# Designing a minibinder against Rickettsia rickettsii ribosome-binding factor A

A phenylalanine in a loop of the target offers a flat, greasy ring to any partner that can surround it. It belongs to ribosome-binding factor A from Rickettsia rickettsii, and the chain studied may be one domain of that protein. The binder was a 67-residue minibinder. None of what follows was measured: a computational model predicted the interfaces, and its scoring of them gave the changes in binding.

Target sequence: MKKLTKTHSHRQQKLASIINEALIEILRRGKMLDSRLFDCPLTITKVIVTTDLKIANCYFLPFNTKLTIDEIMDALNNSKNAIRNFITNKIHMKFSPDIRFHYDHGFDNAIKVAHLLKDL

Starting binder sequence: SQIAEFIEELERRIRRYERLLRRIEASGGDSSELREILRELRKLLRLFRRIYYIWAGRAEDDDDDDQ

Predicted structure:
Amino acid sequence: MKKLTKTHSHRQQKLASIINEALIEILRRGKMLDSRLFDCPLTITKVIVTTDLKIANCYFLPFNTKLTIDEIMDALNNSKNAIRNFITNKIHMKFSPDIRFHYDHGFDNAIKVAHLLKDL
Amino acid sequence: SQIAEFIEELERRIRRYERLLRRIEASGGDSSELREILRELRKLLRLFRRIYYIWAGRAEDDDDDDQ
Repeated sequence: MKKLTKTHSHRQQKLASIINEALIEILRRGKMLDSRLFDCPLTITKVIVTTDLKIANCYFLPFNTKLTIDEIMDALNNSKNAIRNFITNKIHMKFSPDIRFHYDHGFDNAIKVAHLLKDL
Repeated sequence: SQIAEFIEELERRIRRYERLLRRIEASGGDSSELREILRELRKLLRLFRRIYYIWAGRAEDDDDDDQ
């Protein structure tokens, strides 16, 4: 990253933090989301915003759910309008970024280790 | 709840491994693999606590105002 891009990196990080906090809050409330998510405990592990601030890549991790990853993604995508509206109220911008959801594979090893502990 | 039970078990196991780590290091042993295991478990513990926070909030969101 160039020194002159520090302002973009700061804006990306601030926007990512705001989106992350907003996602946690809307997930905690639950009322505006696809009903399949009601019994699907999950969190957002990280949010990565593109340099042009147009896309927010949001990574999630579920806990012990009957839903497949694809079903969770479909439920989150069906909730996108509610999520974008909630975020728009938080970021004080004339537009909100496109929200894209991804399963966070960065925890696959930790989950395997935890499963070994469960198998006592 | 299942989440709370997983968190409690994970906390107990982390404490056990932390005790083992201290013994290995006090004897001059190689602790690198155990440190990696602990790093992964602590990472997961932080995330499961956040999932529990979100899930518990759904059950009591009408009373959980920060006004």

The ring is that of target Phe63. In the starting design, Ile3 and Phe6 on binder helix 1 and Phe48 and Ile51 on helix 2 were all modelled against it. Further along helix 2, Ile54 reached target helix residues Ile24 and Leu27, and Arg58 hydrogen-bonded to the target backbone. At the other end of the site, Arg13, Tyr17 and Leu41 met the target helix carrying Val113, Ala114 and Leu117. This design was the first parent sequence.

## 1. Methionine in place of Arg13, tyrosine in place of Leu41

In the parent sequence, Arg13 on helix 1 lay against target Leu117 and its side chain hydrogen-bonded to that residue's backbone. Leu41 on helix 2 covered target Val113, Ala114 and Leu117.

Predicted binding was weaker, and the parent sequence stayed unchanged. The model gave no pose it could trust, so new contacts could not be described. Tyrosine's bulk and hydroxyl group may have suited this nonpolar patch less well than leucine, but the two mutations were not separated.

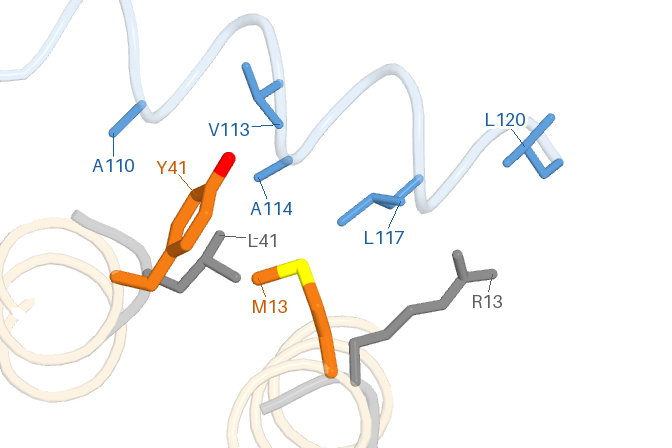
Close-up of tyrosine in place of Leu41 and methionine in place of Arg13, with the old side chains gray, the new ones orange and target residues including Val113, Ala114 and Leu117 blue. The close-ups each come from a single predicted structure, whose polar contacts are dashed; the text follows the consensus of the predictions, so the two can differ.

## 2. Isoleucine in place of Arg58

Arg58, near the end of helix 2, hydrogen-bonded through its side chain to the backbone of target Leu27, Leu37 and Phe38. It also touched target Arg28 and shared a backbone-to-backbone hydrogen bond with it.

The mutant was a poorer predicted binder, and Arg58 was kept. No reliable pose emerged. The likely reason is polarity: isoleucine's side chain cannot form hydrogen bonds.

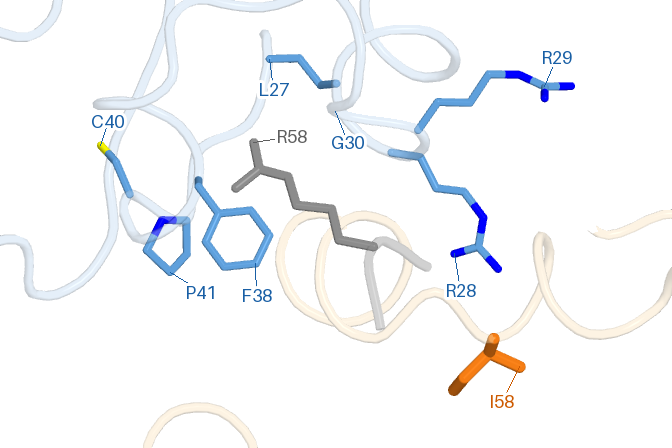
Close-up of isoleucine in place of Arg58, laid onto the earlier design's pose, with target residues including Leu27, Arg28 and Phe38.

## 3. Aspartate in place of Arg58

The same arginine, with the same contacts to the target backbone, was next exchanged for a short, acidic residue.

Computed binding went down again, so the parent sequence still carried Arg58. The new interface was too uncertain to read. Aspartate can hydrogen-bond, but it is shorter than arginine and carries the opposite charge, which probably left the old partners unsatisfied.

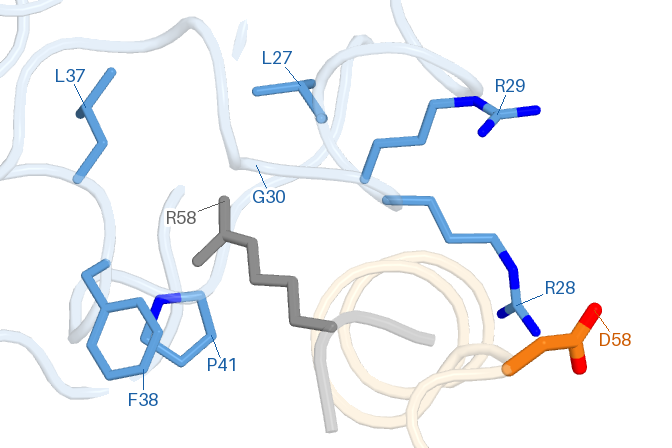
Close-up of aspartate in place of Arg58, laid onto the earlier design's pose, with target residues including Leu27, Leu37 and Phe38.

## 4. Tryptophan in place of Arg13, aspartate in place of Ile54

Arg13 still held target Leu117 by packing and a hydrogen bond to its backbone. Ile54 on helix 2 was buried among target Ile24, Leu27, Arg28 and Thr43.

This pair brought a predicted loss, and neither mutation was carried forward. The model could not place the mutant confidently. A charged aspartate among largely nonpolar neighbors is a plausible cause, although the tryptophan may have contributed.

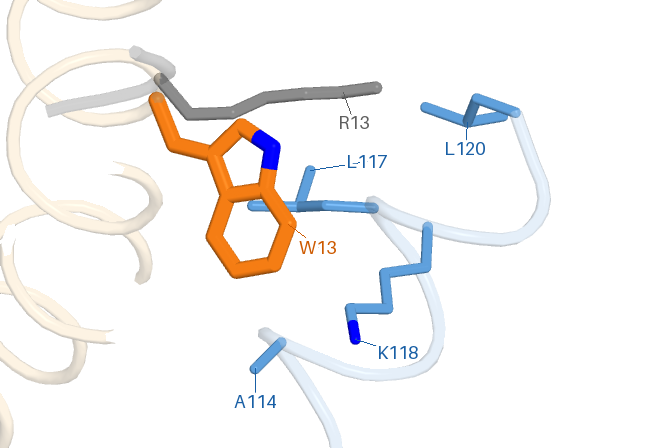
Close-up of tryptophan in place of Arg13, with target residues including Ala114, Leu117 and Lys118.

## 5. Tryptophan in place of Ile54, tyrosine in place of Asp64

Ile54 had the contacts just described. Asp64, on helix 3, had no steady contact with the target.

Predicted binding was weaker than for the parent sequence, which was retained. Again there was no dependable pose. Tryptophan is much larger than isoleucine and may not have fitted between the target's helix and strand, but the effect of Tyr64 was not isolated.

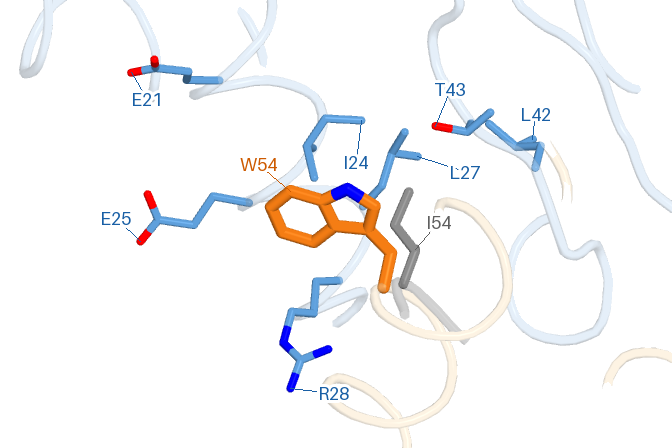
Close-up of tryptophan in place of Ile54, laid onto the earlier design's pose, with target residues including Ile24, Leu27 and Thr43.

## 6. Alanine in place of Ile3, tyrosine in place of Phe6

Both positions are on helix 1. Ile3 rested on target Pro41 and Phe63, and Phe6 met the ring of Phe63.

The double mutant was a poorer predicted binder, and both original residues stayed. Its contacts could not be assigned with confidence. Alanine has less nonpolar surface to offer Pro41 and Phe63, which may explain part of the loss.

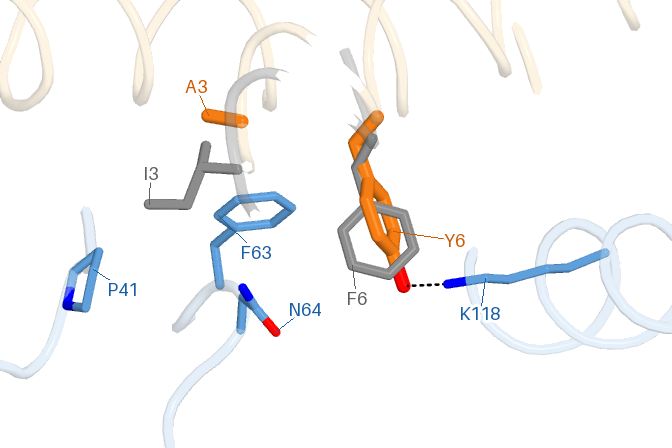
Close-up of tyrosine in place of Phe6 and alanine in place of Ile3, with target residues including Pro41 and Phe63.

## 7. Valine in place of Leu47, glutamine in place of Arg50

Leu47 on helix 2 touched target Leu61 and Phe107. One turn on, Arg50 lay against Thr43 on a target strand.

Predicted binding was stronger, and the mutant, with both mutations, became the parent sequence. Val47 kept its two contacts and added target Thr45. Gln50 packed on target Ile24 and Thr43 and hydrogen-bonded to Thr43, while the binder's Glu60 formed a salt bridge with target Arg28. Glutamine's uncharged, polar side chain probably suited the threonine, though the gain belongs to the pair.

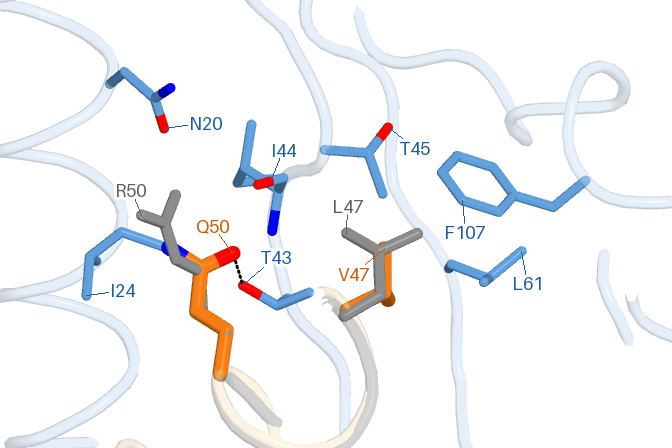
Close-up of valine in place of Leu47 and glutamine in place of Arg50, with target residues including Ile24, Thr43, Thr45 and Phe107.

## 8. Leucine in place of Gln2

Gln2, at the start of helix 1, hydrogen-bonded to target Asn64 in the loop beside Phe63.

Computed binding was essentially unchanged, and the parent sequence kept Gln2. Leu2 packed on Asn64 instead of hydrogen-bonding to it, and the binder's Arg13 lost a contact with target Lys118. Nonpolar contact may have roughly made up for the lost hydrogen bond.

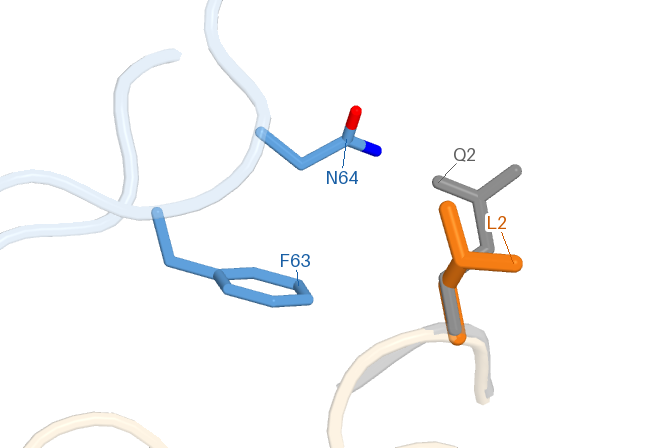
Close-up of leucine in place of Gln2, with target residues Phe63 and Asn64.

## 9. Methionine in place of Glu40, leucine in place of Tyr53

Glu40 on helix 2 touched target Ala110. Farther along, Tyr53 packed on target Ile24 and Arg28, and its own backbone hydrogen-bonded to Arg28.

The mutant was predicted to bind about as well as the parent sequence, and neither mutation was adopted. Met40 touched target Asn109 as well as Ala110. Leu53 had no steady target contact, and the salt bridge from Glu60 to target Arg28 disappeared. Gains at position 40 may have offset losses at 53, but the pair was never split.

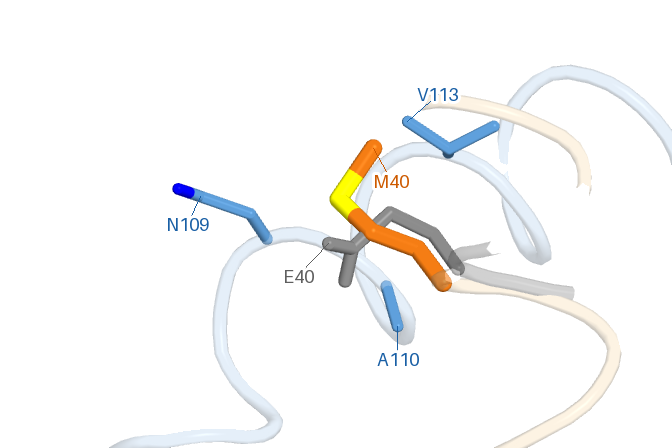
Close-up of methionine in place of Glu40, with target residues Asn109, Ala110 and Val113.

## 10. Leucine in place of Phe6, tyrosine in place of Arg58

In this parent sequence Phe6 touched target Phe63 and Lys118. The side chain of Arg58 hydrogen-bonded to the backbone of target Leu27, Leu37 and Phe38.

There was a large predicted loss, and both mutations were dropped. Leu6 kept Phe63 but not Lys118. Tyr58 hydrogen-bonded to the backbone of target Leu27, Arg28 and Gly30 and packed on Arg28 and Arg29, while the Glu60 salt bridge was lost. Tyrosine lacks arginine's positive charge and gave up the links to Leu37 and Phe38, a likely but unproven contributor.

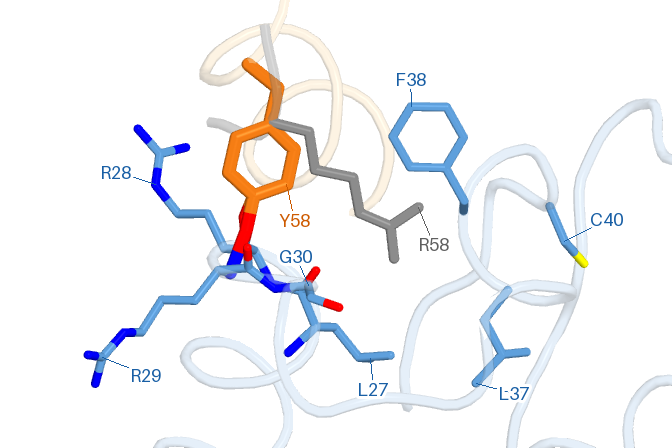
Close-up of tyrosine in place of Arg58, with target residues including Leu27, Arg28, Gly30 and Phe38.

## 11. Methionine in place of Ile51

Ile51, midway along the contacting face of helix 2, touched target Pro41, Leu42, Thr43 and Phe63.

Computed binding went up, and Met51 joined Val47 and Gln50 in the parent sequence. Methionine touched the same four residues, so its own contacts did not explain the gain. Elsewhere, Gln50 gained a hydrogen bond to the backbone of target Ile44, Arg58 gained one to the backbone of Cys40, and Leu44 reached Phe107. Glu40 lost Ala110, and Leu41 lost Val113 and Leu117. The added hydrogen bonds may have outweighed those losses.

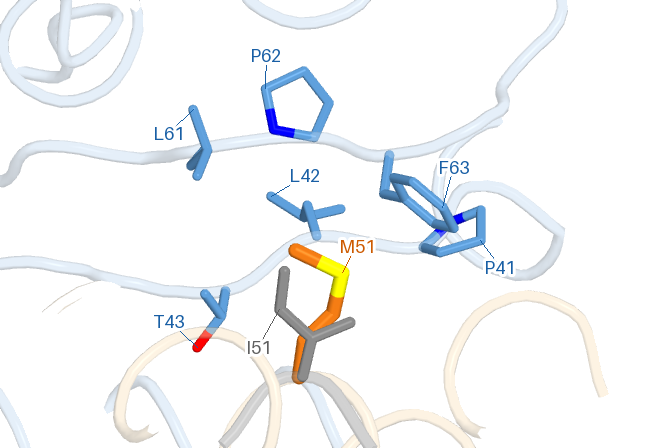
Close-up of methionine in place of Ile51, with target residues including Pro41, Leu42, Thr43 and Phe63.

## 12. Lysine in place of Ile37

Ile37, early in helix 2, only grazed target Val113.

The prediction hardly moved, and the parent sequence kept its isoleucine. Lys37 made the same marginal contact with Val113. With so little interface at stake, a change from nonpolar to charged probably had little to disturb.

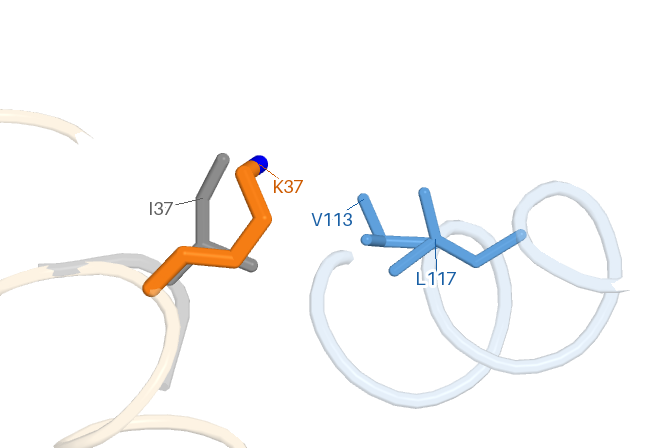
Close-up of lysine in place of Ile37, with target residues Val113 and Leu117.

## 13. Leucine in place of Ile54, asparagine in place of Asp62

Ile54 now packed on target Ile24, Leu27 and Thr43. Asp62 on helix 3 made only slight contact with target Phe38.

The mutant was a far poorer predicted binder, and the parent sequence was kept. Leu54 touched Ile24 and Arg28 but lost Leu27 and Thr43, while Asn62 behaved like the aspartate. Gln50 and Arg58 lost their hydrogen bonds to the backbone of target Ile44 and Cys40, despite some new packing elsewhere. Leucine matches isoleucine in size and polarity but differs in shape, which may have cost the contact with Leu27.

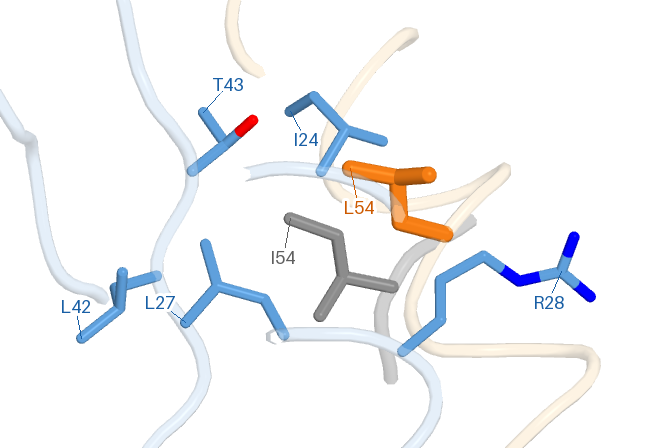
Close-up of leucine in place of Ile54, with target residues including Ile24, Leu27, Arg28 and Thr43.

## 14. Phenylalanine in place of Tyr53, leucine in place of Ile54

Tyr53 packed on target Ile24 and Arg28, and its neighbor Ile54 on Ile24, Leu27 and Thr43.

This combination brought a plain predicted loss, leaving the parent sequence as it was. Phe53 scarcely met Arg28. Leu54 held Ile24 and Thr43 and gained Arg28, but again lost Leu27. Arg58 lost its hydrogen bonds to the backbone of target Leu37, Phe38 and Cys40, which probably mattered more than small gains by Glu40 and Leu41.

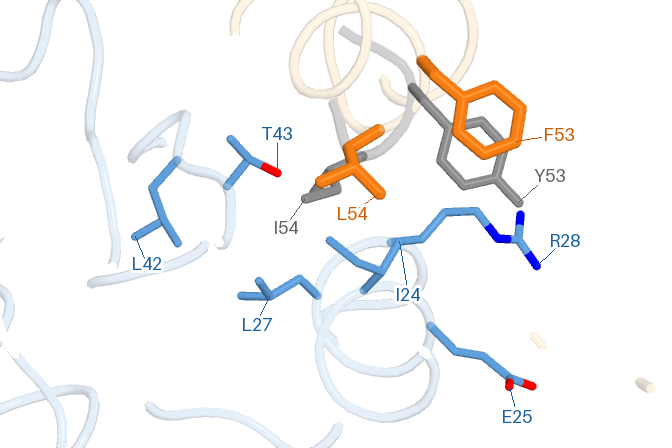
Close-up of leucine in place of Ile54 and phenylalanine in place of Tyr53, with target residues including Ile24, Leu27, Arg28 and Thr43.

## 15. Glutamine in place of Leu44, serine in place of Met51

Leu44 on helix 2 packed on target Phe107 and Ile111. Met51 covered Pro41, Leu42, Thr43 and Phe63.

Predicted binding was much weaker, and both nonpolar residues were retained. No trustworthy pose was returned. Two polar side chains had replaced nonpolar ones against a largely nonpolar surface, a probable cause, with the share of each unknown.

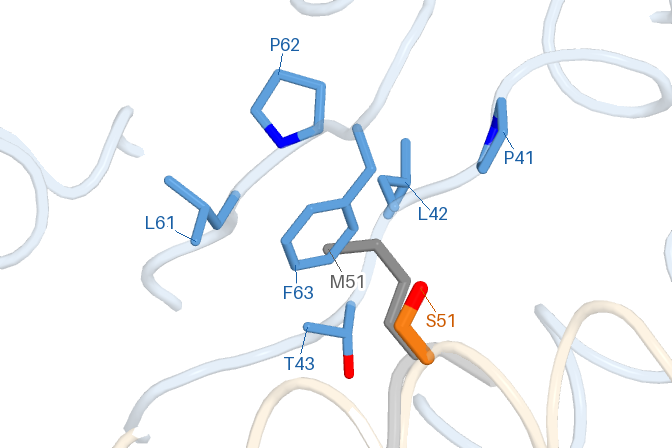
Close-up of serine in place of Met51, with target residues including Pro41, Leu42, Thr43 and Phe63.

## 16. Tryptophan in place of Phe6, asparagine in place of Asp61

Phe6 packed on target Phe63. Asp61 on helix 3 lightly touched target Arg28 and Arg29.

The mutant was a poorer predicted binder, and the parent sequence kept Phe6 and Asp61. Yet Trp6 held Phe63 and added Ala114, and the side chain of Asn61 hydrogen-bonded to the backbone of Arg28. Arg13, Glu40 and Leu41 also gained contacts; the only listed loss was the hydrogen bond from Arg58 to the backbone of Cys40. The contacts do not account for the result.

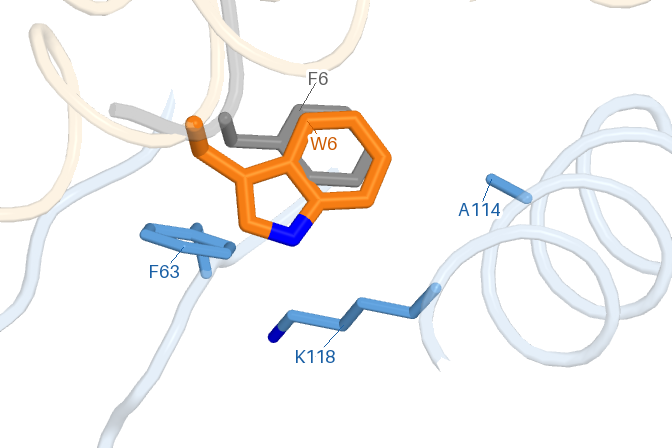
Close-up of tryptophan in place of Phe6, with target residues Phe63, Ala114 and Lys118.

## 17. Serine in place of Arg13, leucine in place of Tyr17

On helix 1, Arg13 now barely met target Lys118, and Tyr17 packed on Leu117.

A predicted gain followed, and both mutations entered the parent sequence. Ser13 and Leu17 each packed on Leu117. Nearby, Glu9 packed on Lys118 and formed a salt bridge with it, and the side chain of Arg16 hydrogen-bonded to the backbone of Leu117. Lys43 lost its contact with Phe107. The fuller set of contacts around Leu117 and Lys118 is a plausible reason, but the pair must share the credit.

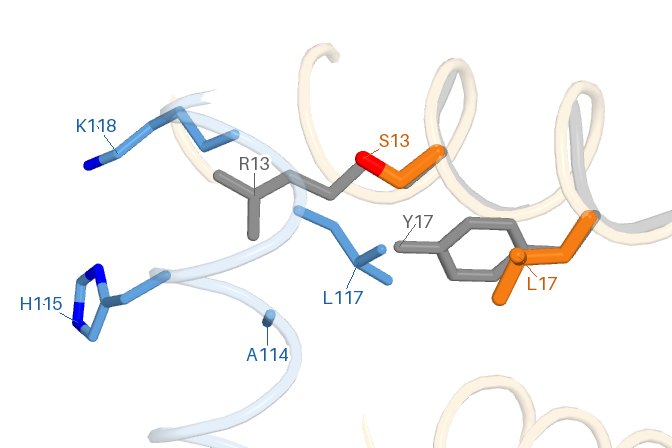
Close-up of serine in place of Arg13 and leucine in place of Tyr17, with target residues Ala114, His115, Leu117 and Lys118.

## 18. Valine in place of Ile3, aspartate in place of Glu9

Ile3 packed on target Pro41 and Phe63. Glu9 both packed on Lys118 and paired with its charge.

Computed binding stayed level, and neither mutation was carried forward. Val3 kept both of its contacts. Asp9 still packed on Lys118 but lost the salt bridge, and Arg16 lost its hydrogen bond to Leu117, while Lys43 regained Phe107. Valine's similar nonpolar character probably preserved the contact at position 3.

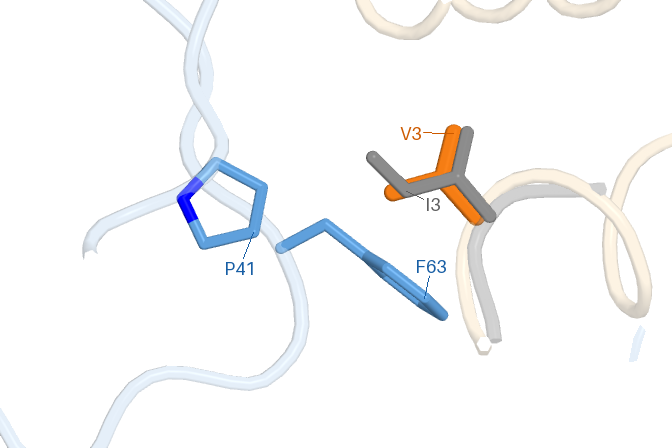
Close-up of valine in place of Ile3, with target residues Pro41 and Phe63.

## Best predicted sequence

The best design overall was the parent sequence established by mutant 17, carrying Ser13, Leu17, Val47, Gln50 and Met51. It was a far better predicted binder than the starting design, with a confidently modelled interface. Whether it binds in reality is unknown.

Final binder sequence: SQIAEFIEELERSIRRLERLLRRIEASGGDSSELREILRELRKLLRVFRQMYYIWAGRAEDDDDDDQ

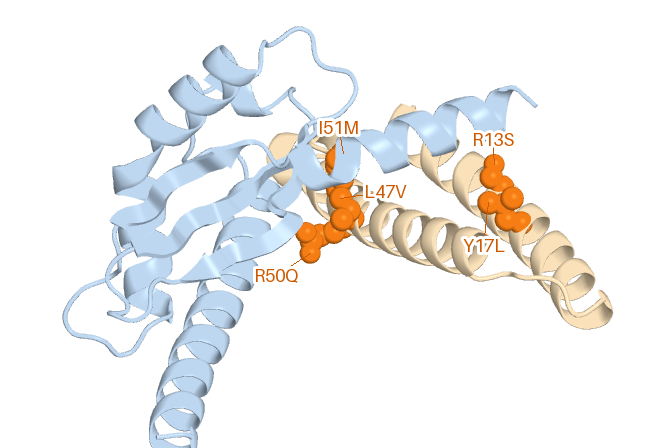
The whole final complex, with the target pale blue, the binder pale orange and the side chains that differ from the start shown as orange spheres.

## What this target wants from a binder

The predictions favored a nonpolar center around target Phe63, Pro41 and Leu42. Position 51 did best with methionine, and serine there was part of a much weaker mutant. Phenylalanine was preferred at position 6 over tyrosine, leucine and tryptophan, though each was tested alongside another mutation. Isoleucine or valine appeared to serve at position 3; alanine appeared in a weaker pair.

Position 54 favored isoleucine, facing target Ile24, Leu27 and Thr43. Aspartate, tryptophan and leucine all accompanied losses, always in combination. Position 58 called for arginine, whose side chain reached several target backbone groups: isoleucine and aspartate each weakened predicted binding alone, and tyrosine did no better in a pair.

Valine at 47 with glutamine at 50 suited the strand around Thr43 and Thr45. Near Leu117 and Lys118, serine at 13 with leucine at 17 was favored, while methionine or tryptophan at 13 appeared only in weaker pairs. An acidic residue at 9 could meet Lys118, but the salt bridge itself did not prove essential.

Positions 2 and 37 tolerated single changes and offered little predicted leverage. The predictions advise against placing polar or charged groups in the nonpolar center, swapping Ile54 even for a close relative, or giving up Arg58. They also caution that extra contacts alone do not guarantee stronger predicted binding.